User: A phenylalanine on a loop marks this site on acetaldehyde dehydrogenase from Celeribacter. How does my nanobody meet it?

Target: MPLDRVTMTDAARALLAEIVAEYGPVMFVQSGGCCDGSSPMCFKEGDYMIGARDIKLGEVEGAPVWISESLFEIWKHSQMILDAGPGNGAGFSLDTGRGACFLSRARVFTDEEWAEFEPTEA

Starting nanobody: EVQLVESGGGLVQPGGSLTLSCAASGFTVSDYDMAWYRQAPGKKRELVAYIFDFGGIIYMDSVKGRFTISRDNAKNSVYLQMNSLRAEDTAVYYCAKVKSGWPSDDESYVEYWGQGTLVTVSS

Here is the predicted structure of the unmutated complex.
């Protein structure tokens, strides 16, 4: 069974369900932050123009999660766990002004888990 | 000293095209989020297009498919290609350098503004 690079907590599922009910299908973009506690952005599907160097990290509840190549080099040894907590999200993200916001948590893969990704770089 | 110098505005007929340029000095454009804003007479200044330091792009809904933001790191410049122009696109267009930090469409996060360039779309 392939190991997921991105997963989601129940708190984040609940927030996502509220946003999807209001706005329809969404997408996530990890735009900054190298590690635990950074904030992903949540957009309506299609509102963020995916760049040539963006990598699809995975999907959560049908929503794709994108990350830049440069951030992937930092995140590649860690599972991204989309969480939600108290916050007053700002900016472009659909979680803005809701009293809760999405958070990216990092869990470093174990040696056994990392081995399953079988790096293909020459 | 940071400077942003816009150019390329002018009078154009509906359906026409213009390219706006923003020449930046005092910083490297690829290290920061950059944006174009516009302000029509009697209206609040609003985001038009936003380019993230990592290359991702967001447009306001009314300009999607018509406007394209880009940057040229060799020339340290940001551009806005505006096609299929409409009367409602008439405004002063501003280049913006966004503060380091969380990206936002809130103009309070803009660190530096250009002087603006006027675009008039009229018959």
């Amino acid at each position: 069974m392939p190991l997921d690079r991105v997963t989601m907590t129940d708190a984040a599922r609940a927030l996502l369900a509220e946003i999807v009910a209001e706005y329809g299908p969404v997408m996530f973009v990890q735009s900054g932050g190298c590690c635990d506690g950074s904030s992903p952005m949540c957009f309506k599907e299609g509102d963020y123009m995916i760049g040539a160097r963006d990598i699809k990290l995975g999907e959560v509840e049908g929503a794709p999660v994108w990350i830049s190549e440069s951030l992937f080099e930092i995140w590649k040894h860690s599972q991204m766990i989309l969480d939600a907590g108290p916050g007053n999200g700002a900016g472009f993200s659909l979680d803005t002004g809701r009293g809760a916001c999405f958070l990216s948590r990092a869990r470093v893969f174990t040696d056994e888990e990392w081995a399953e990704f079988e790096p293909t770089e020459a | 000293e940071v400077q942003l110098v816009e150019s390329g505005g002018g009078l154009v007929q509906p359906g026409g095209s213009l390219t706006l340029s923003c020449a930046a000095s005092g910083f490297t454009v690829s290290d920061y989020d950059m944006a174009w804003y516009r302000q029509a007479p009697g209206k609040k200044r609003e985001l038009v297009a936003y380019i993230f330091d990592f290359g991702g792009i967001i447009y306001m809904d009314s300009v999607k498919g018509r406007f394209t933001i880009s940057r040229d790191n060799a020339k340290n410049s940001v551009y806005l290609q505006m096609n299929s122009l409409r009367a409602e696109d008439t405004a002063v267009y501003y280049c913006a350098k966004v503060k380091s930090g969380w990206p936002s469409d809130d103009e309070s996060y803009v660190e530096y503004w250009g002087q603006g360039t006027l675009v008039t779309v009229s018959s």

Advisor: That is target F92, touched by binder L47, Y50, F52, I58, P103 and D105. The binder's CDR2 also runs alongside target Y48 and M49. Numbering is sequential along each chain, not an antibody scheme. All structures and binding effects here are computed, so they are plausible guesses rather than measurements.

User: Is binding impaired by F54Y with G56A?

Advisor: Yes, it is predicted to be impaired. Binder F54 originally rests against target S31, Y48 and S68, while G56 grazes target Y48 and M49. The mutant has no reliable placement. Added bulk may crowd CDR2, but neither change can be singled out.

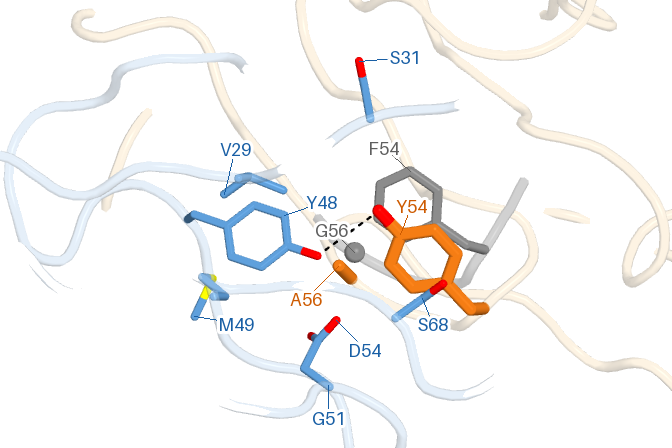
F54Y and G56A near target S31, Y48, M49 and S68, with old side chains gray, new ones orange and target residues blue. Throughout, dashed lines are the polar contacts of just the one model drawn; the text goes by what most predictions agree on, which may be fewer bonds.

User: Does I58L make a better or a worse binder?

Advisor: A better one, as predicted, and it becomes the best design so far. This CDR2 position keeps target F43 and F92 and trades Y48 for D47. Binder D53 gains a backbone hydrogen bond to target R53, so leucine's different branching may let the loop settle differently.

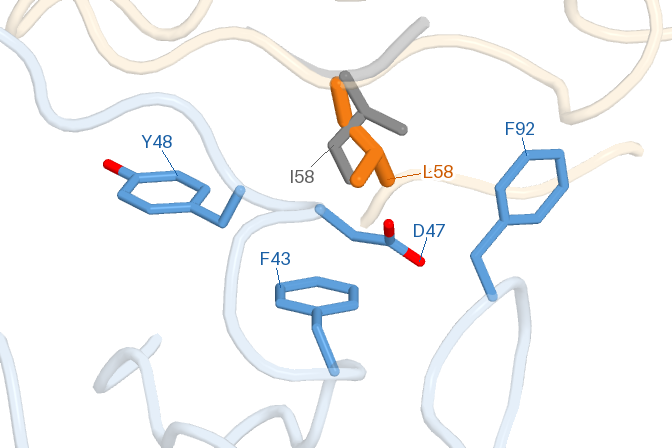
I58L among target F43, D47, Y48 and F92.

User: Does adding G56A and Y59W sacrifice binding strength?

Advisor: Yes, predicted strength falls sharply. Binder Y59 lies against target M49 beforehand, with G56 close by, and the mutant cannot be placed with confidence. Either larger side chain could be responsible.

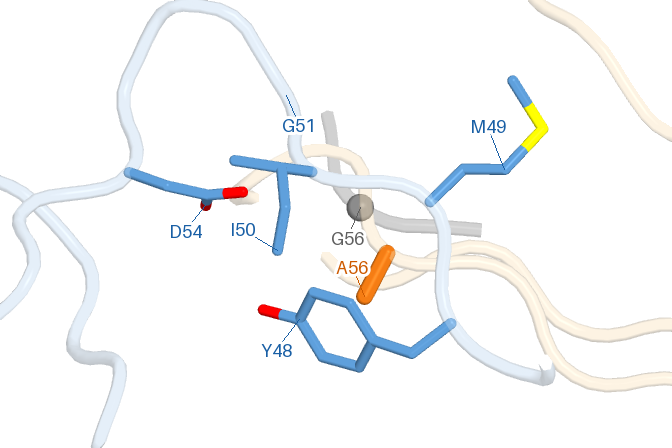
G56A beside target Y48, M49, G51 and D54.

User: Is the mutant with Y59M and G101V predicted to be the better binder?

Advisor: No, it is predicted worse. Methionine only brushes target D47 and M49, where tyrosine leans firmly on M49. In CDR3, valine loses glycine's light contact with target S31, G33 and M41. The binder shifts, and its D53 loses the hydrogen bond to target R53.

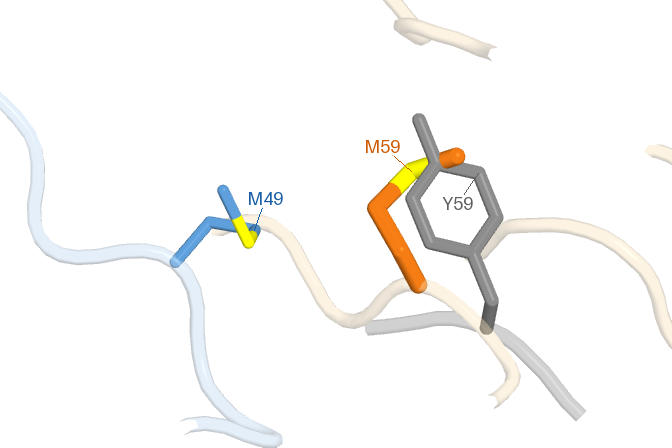
Y59M next to target M49.

User: Does Y109D make this a weaker binder?

Advisor: Yes, weaker in the prediction. Y109 in CDR3 only skims target A90, and aspartate finds no lasting partner. The bond from binder D53 to target R53 disappears again, though so small a local contact hardly explains the result.

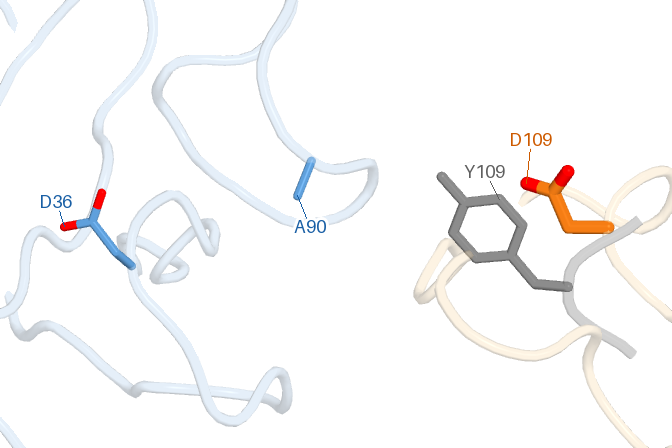
Y109D with target D36 and A90.

User: Weaker or stronger: the binder with F54H and W102P?

Advisor: Much stronger, as computed, and it is now the best design so far. Where binder F54 simply rests on the surface, histidine hydrogen-bonds to target S31, Y48 and D54, and its backbone pairs with that of target R53. A small polar ring plausibly suits these polar neighbours. In CDR3, proline gives up tryptophan's broad contact, including target M41 and A90, and just grazes target G32. The changes arrive together, so neither earns sole credit.

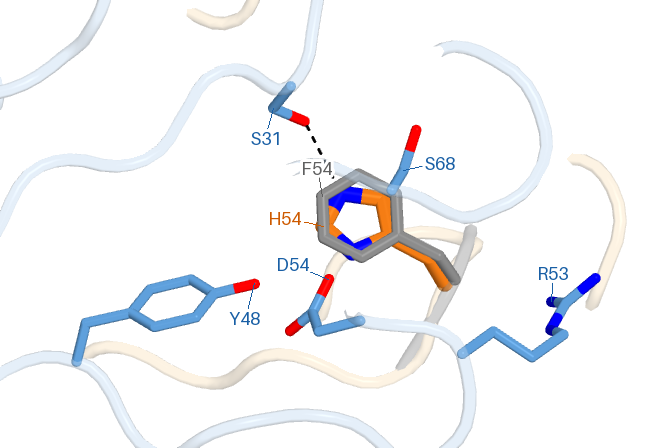
F54H among target S31, Y48, R53, D54 and S68.

User: Is binding impaired by S30D with E111D?

Advisor: No, predicted binding is preserved, but the changes are not kept. In CDR1, D30 turns a faint contact with target R53 into a salt bridge, while binder position 111 has no steady contact either way. An exposed charge pair may gain little over contact with water.

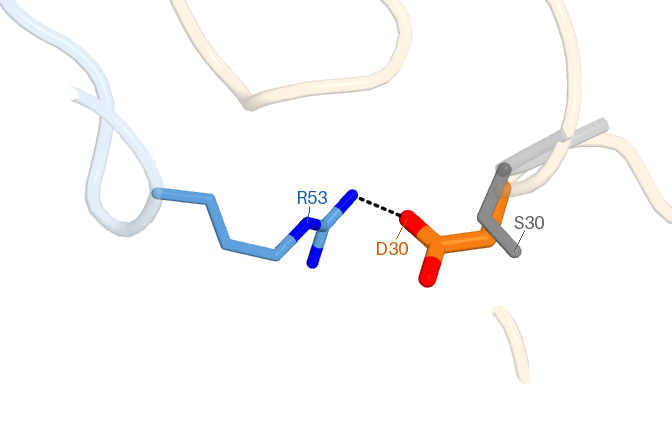
S30D beside target R53.

User: Do I57M and L58I make a better or a worse binder?

Advisor: Neither; the prediction is comparable, so the best design so far stands. Binder position 57 keeps its packing and backbone hydrogen bond with target M49, a bond that needs no particular side chain. Binder position 58 still meets target F43, Y48 and F92.

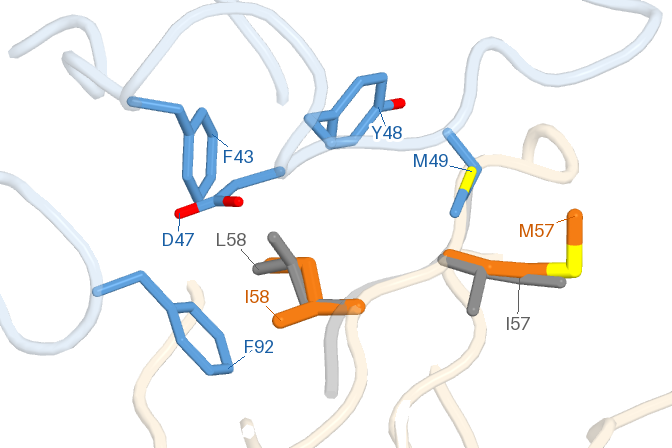
L58I and I57M with target F43, Y48, M49 and F92.

User: Does G56N with P103S sacrifice binding strength?

Advisor: Yes, a large loss is predicted. Binder G56 sits close to the target stretch from Y48 to G51, and P103 presses on target S31 and M41. The mutant has no dependable bound arrangement. Asparagine may crowd CDR2, or serine may loosen CDR3.

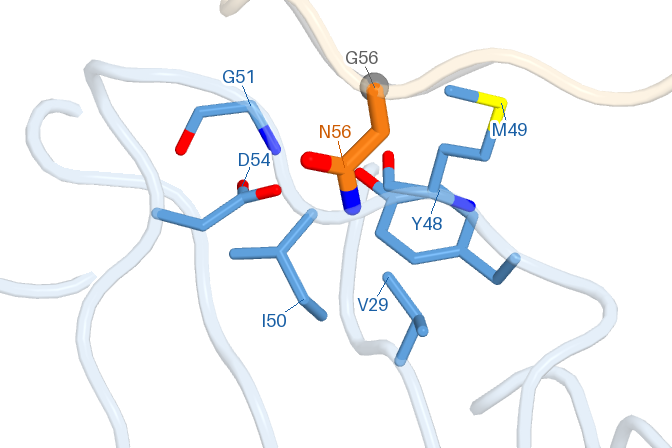
G56N, laid onto the earlier design's pose, near target Y48, M49, I50 and G51.

User: Is the mutant with H54Y and I57M predicted to be the better binder?

Advisor: No, it is predicted far worse. Tyrosine touches target V29, Y48 and S68 but makes none of histidine's hydrogen bonds. Binder M57 keeps its hold on target M49 and is tolerated in the earlier pairing, which suggests H54Y is the costly change.

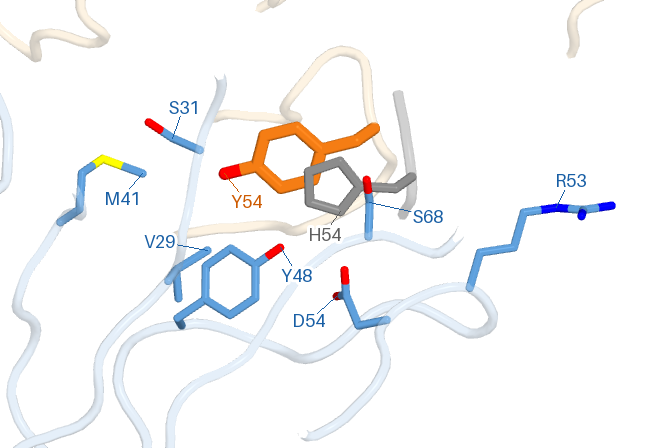
H54Y among target V29, S31, Y48, D54 and S68.

User: Does S104L make this a weaker binder?

Advisor: Yes, it is expected to be weaker. This CDR3 serine lightly touches target F92, whereas leucine reaches target M41. Meanwhile, binder Y50 loses target F92 and binder P103 loses target S31, so the new hydrophobic contact seems to cost existing ones.

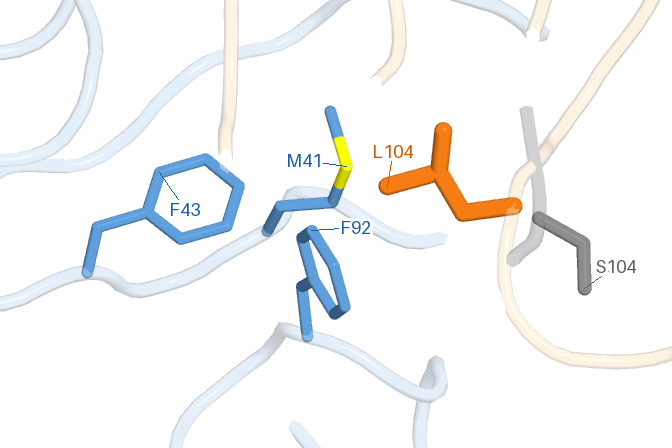
S104L near target M41, F43 and F92.

User: Weaker or stronger: the binder with L58I and D105N?

Advisor: Stronger by prediction, making it the best design so far. Binder I58 keeps target F43 and exchanges Y48 and F92 for D47. Binder D105 lies against target G91 and F92, whereas asparagine only brushes F92. Elsewhere, binder M60 picks up target F92 and binder P102 settles on target M41 and A90, although H54 loses its bond to target Y48. The gain may come from this repacking, and neither change is isolated.

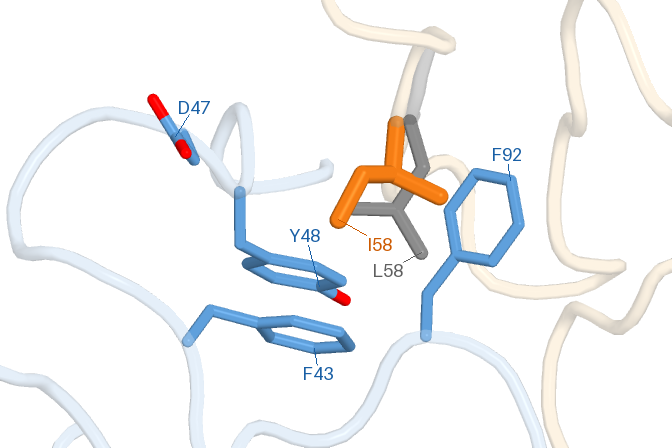
L58I among target F43, D47, Y48 and F92.

User: Is binding impaired by F52L?

Advisor: Yes, modelled binding is impaired. The CDR2 phenylalanine spans target S31, M41 and Y48, while leucine reaches only Y48. Binder P102 also loses target M41 and A90. The broad, flat ring probably fills this space better.

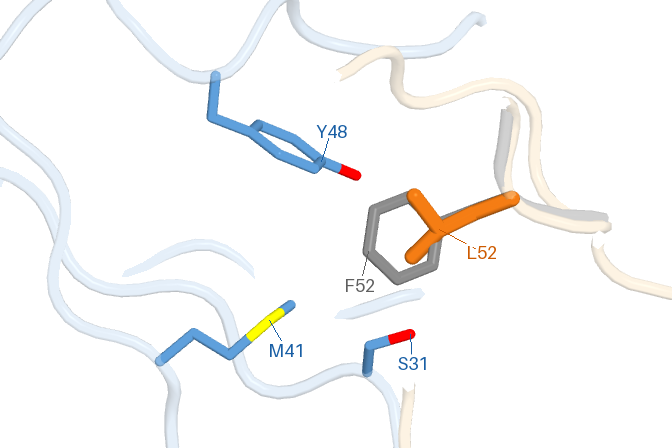
F52L with target S31, M41 and Y48.

User: Does G56L make a better or a worse binder?

Advisor: A far worse one is predicted. Glycine lies just off the target stretch from Y48 to G51 and near target D54, and with leucine no trustworthy complex emerges. This change stands alone, so the glycine itself matters, presumably because space is tight or the turn needs its backbone freedom.

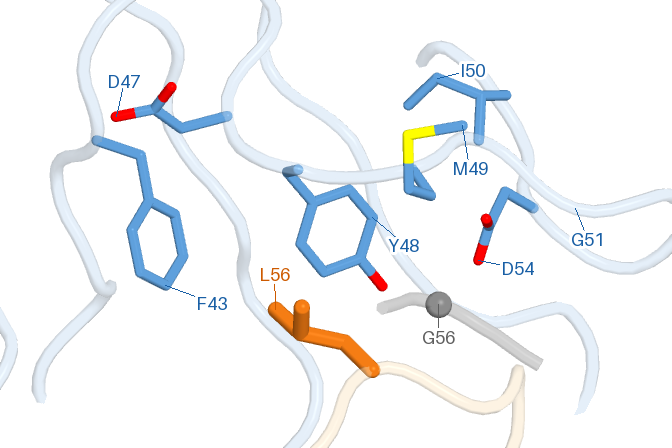
G56L beside target Y48, M49, I50, G51 and D54.

User: Does I58L with P102R sacrifice binding strength?

Advisor: No, computed strength is preserved, and the pair is not carried forward. Leucine adds target Y48 and F92. Arginine keeps proline's contacts with target M41 and A90 and hydrogen-bonds to the backbone of target S39 and A90. Binder M60 loses target F92, however, and pinning down a flexible arginine may also offset the gains.

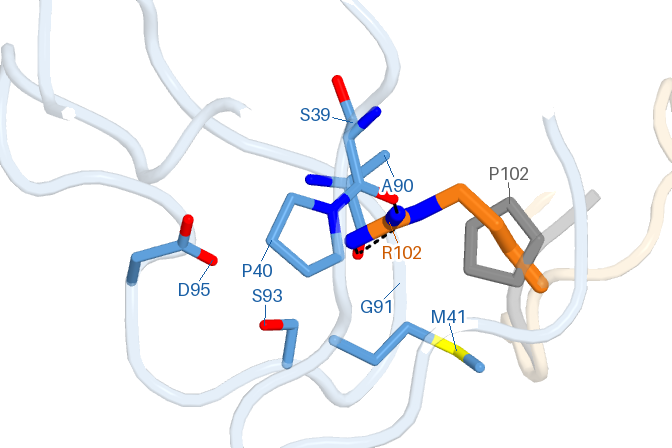
P102R near target S39, M41 and A90.

User: Is the mutant with H54Y and I57Y predicted to be the better binder?

Advisor: No, it is predicted much worse. Binder Y57 retains the backbone bond and packing with target M49. Binder Y54 touches target S31, D54 and S68 without histidine's hydrogen bonds. Their loss is again the likelier cause, though I57Y may contribute.

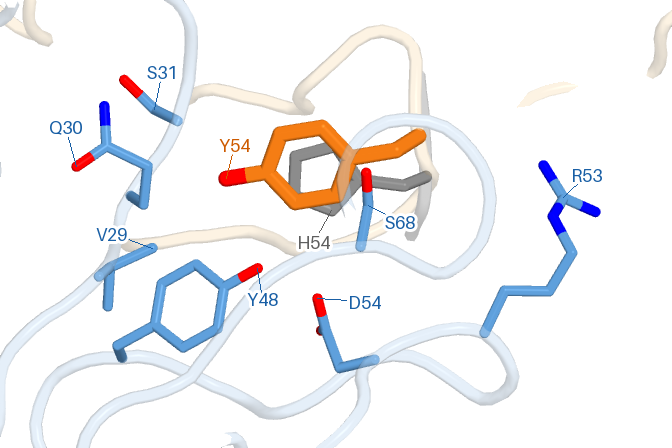
H54Y with target S31, R53, D54 and S68.

User: Which design comes out best overall?

Advisor: The one carrying F54H, W102P and D105N, with position 58 back at isoleucine. It is predicted to bind far better than the start, and its modelled interface is confident.

Its sequence: EVQLVESGGGLVQPGGSLTLSCAASGFTVSDYDMAWYRQAPGKKRELVAYIFDHGGIIYMDSVKGRFTISRDNAKNSVYLQMNSLRAEDTAVYYCAKVKSGPPSNDESYVEYWGQGTLVTVSS

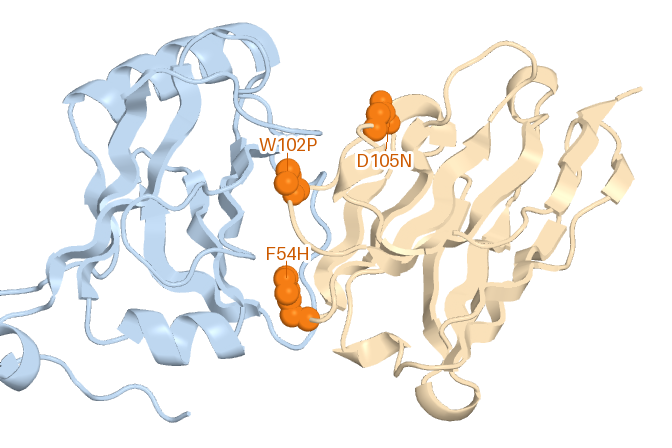
The whole final complex, with the target pale blue, the binder pale orange and side chains that differ from the start as orange spheres.

User: What does this target want from a binder?

Advisor: The predictions favor an interface led by CDR2. That means an aromatic ring at 52 across target S31, M41 and Y48, histidine at 54 bonding to target S31 and D54, and glycine at 56. Binder position 57 pairs its backbone with target M49, and Y59 rests on the same residue. Isoleucine or leucine at 58 covers target F43, with the preference apparently depending on the surrounding sequence.

In the favored design, binder P102 lies on target M41 and A90, while binder L47, M60 and the backbone of P103 hold target F92. The predictions argue against any side chain at 56, tyrosine at 54, leucine at 52 or 104, and aspartate at 109. They also suggest that an extra salt bridge or hydrogen bond need not improve binding.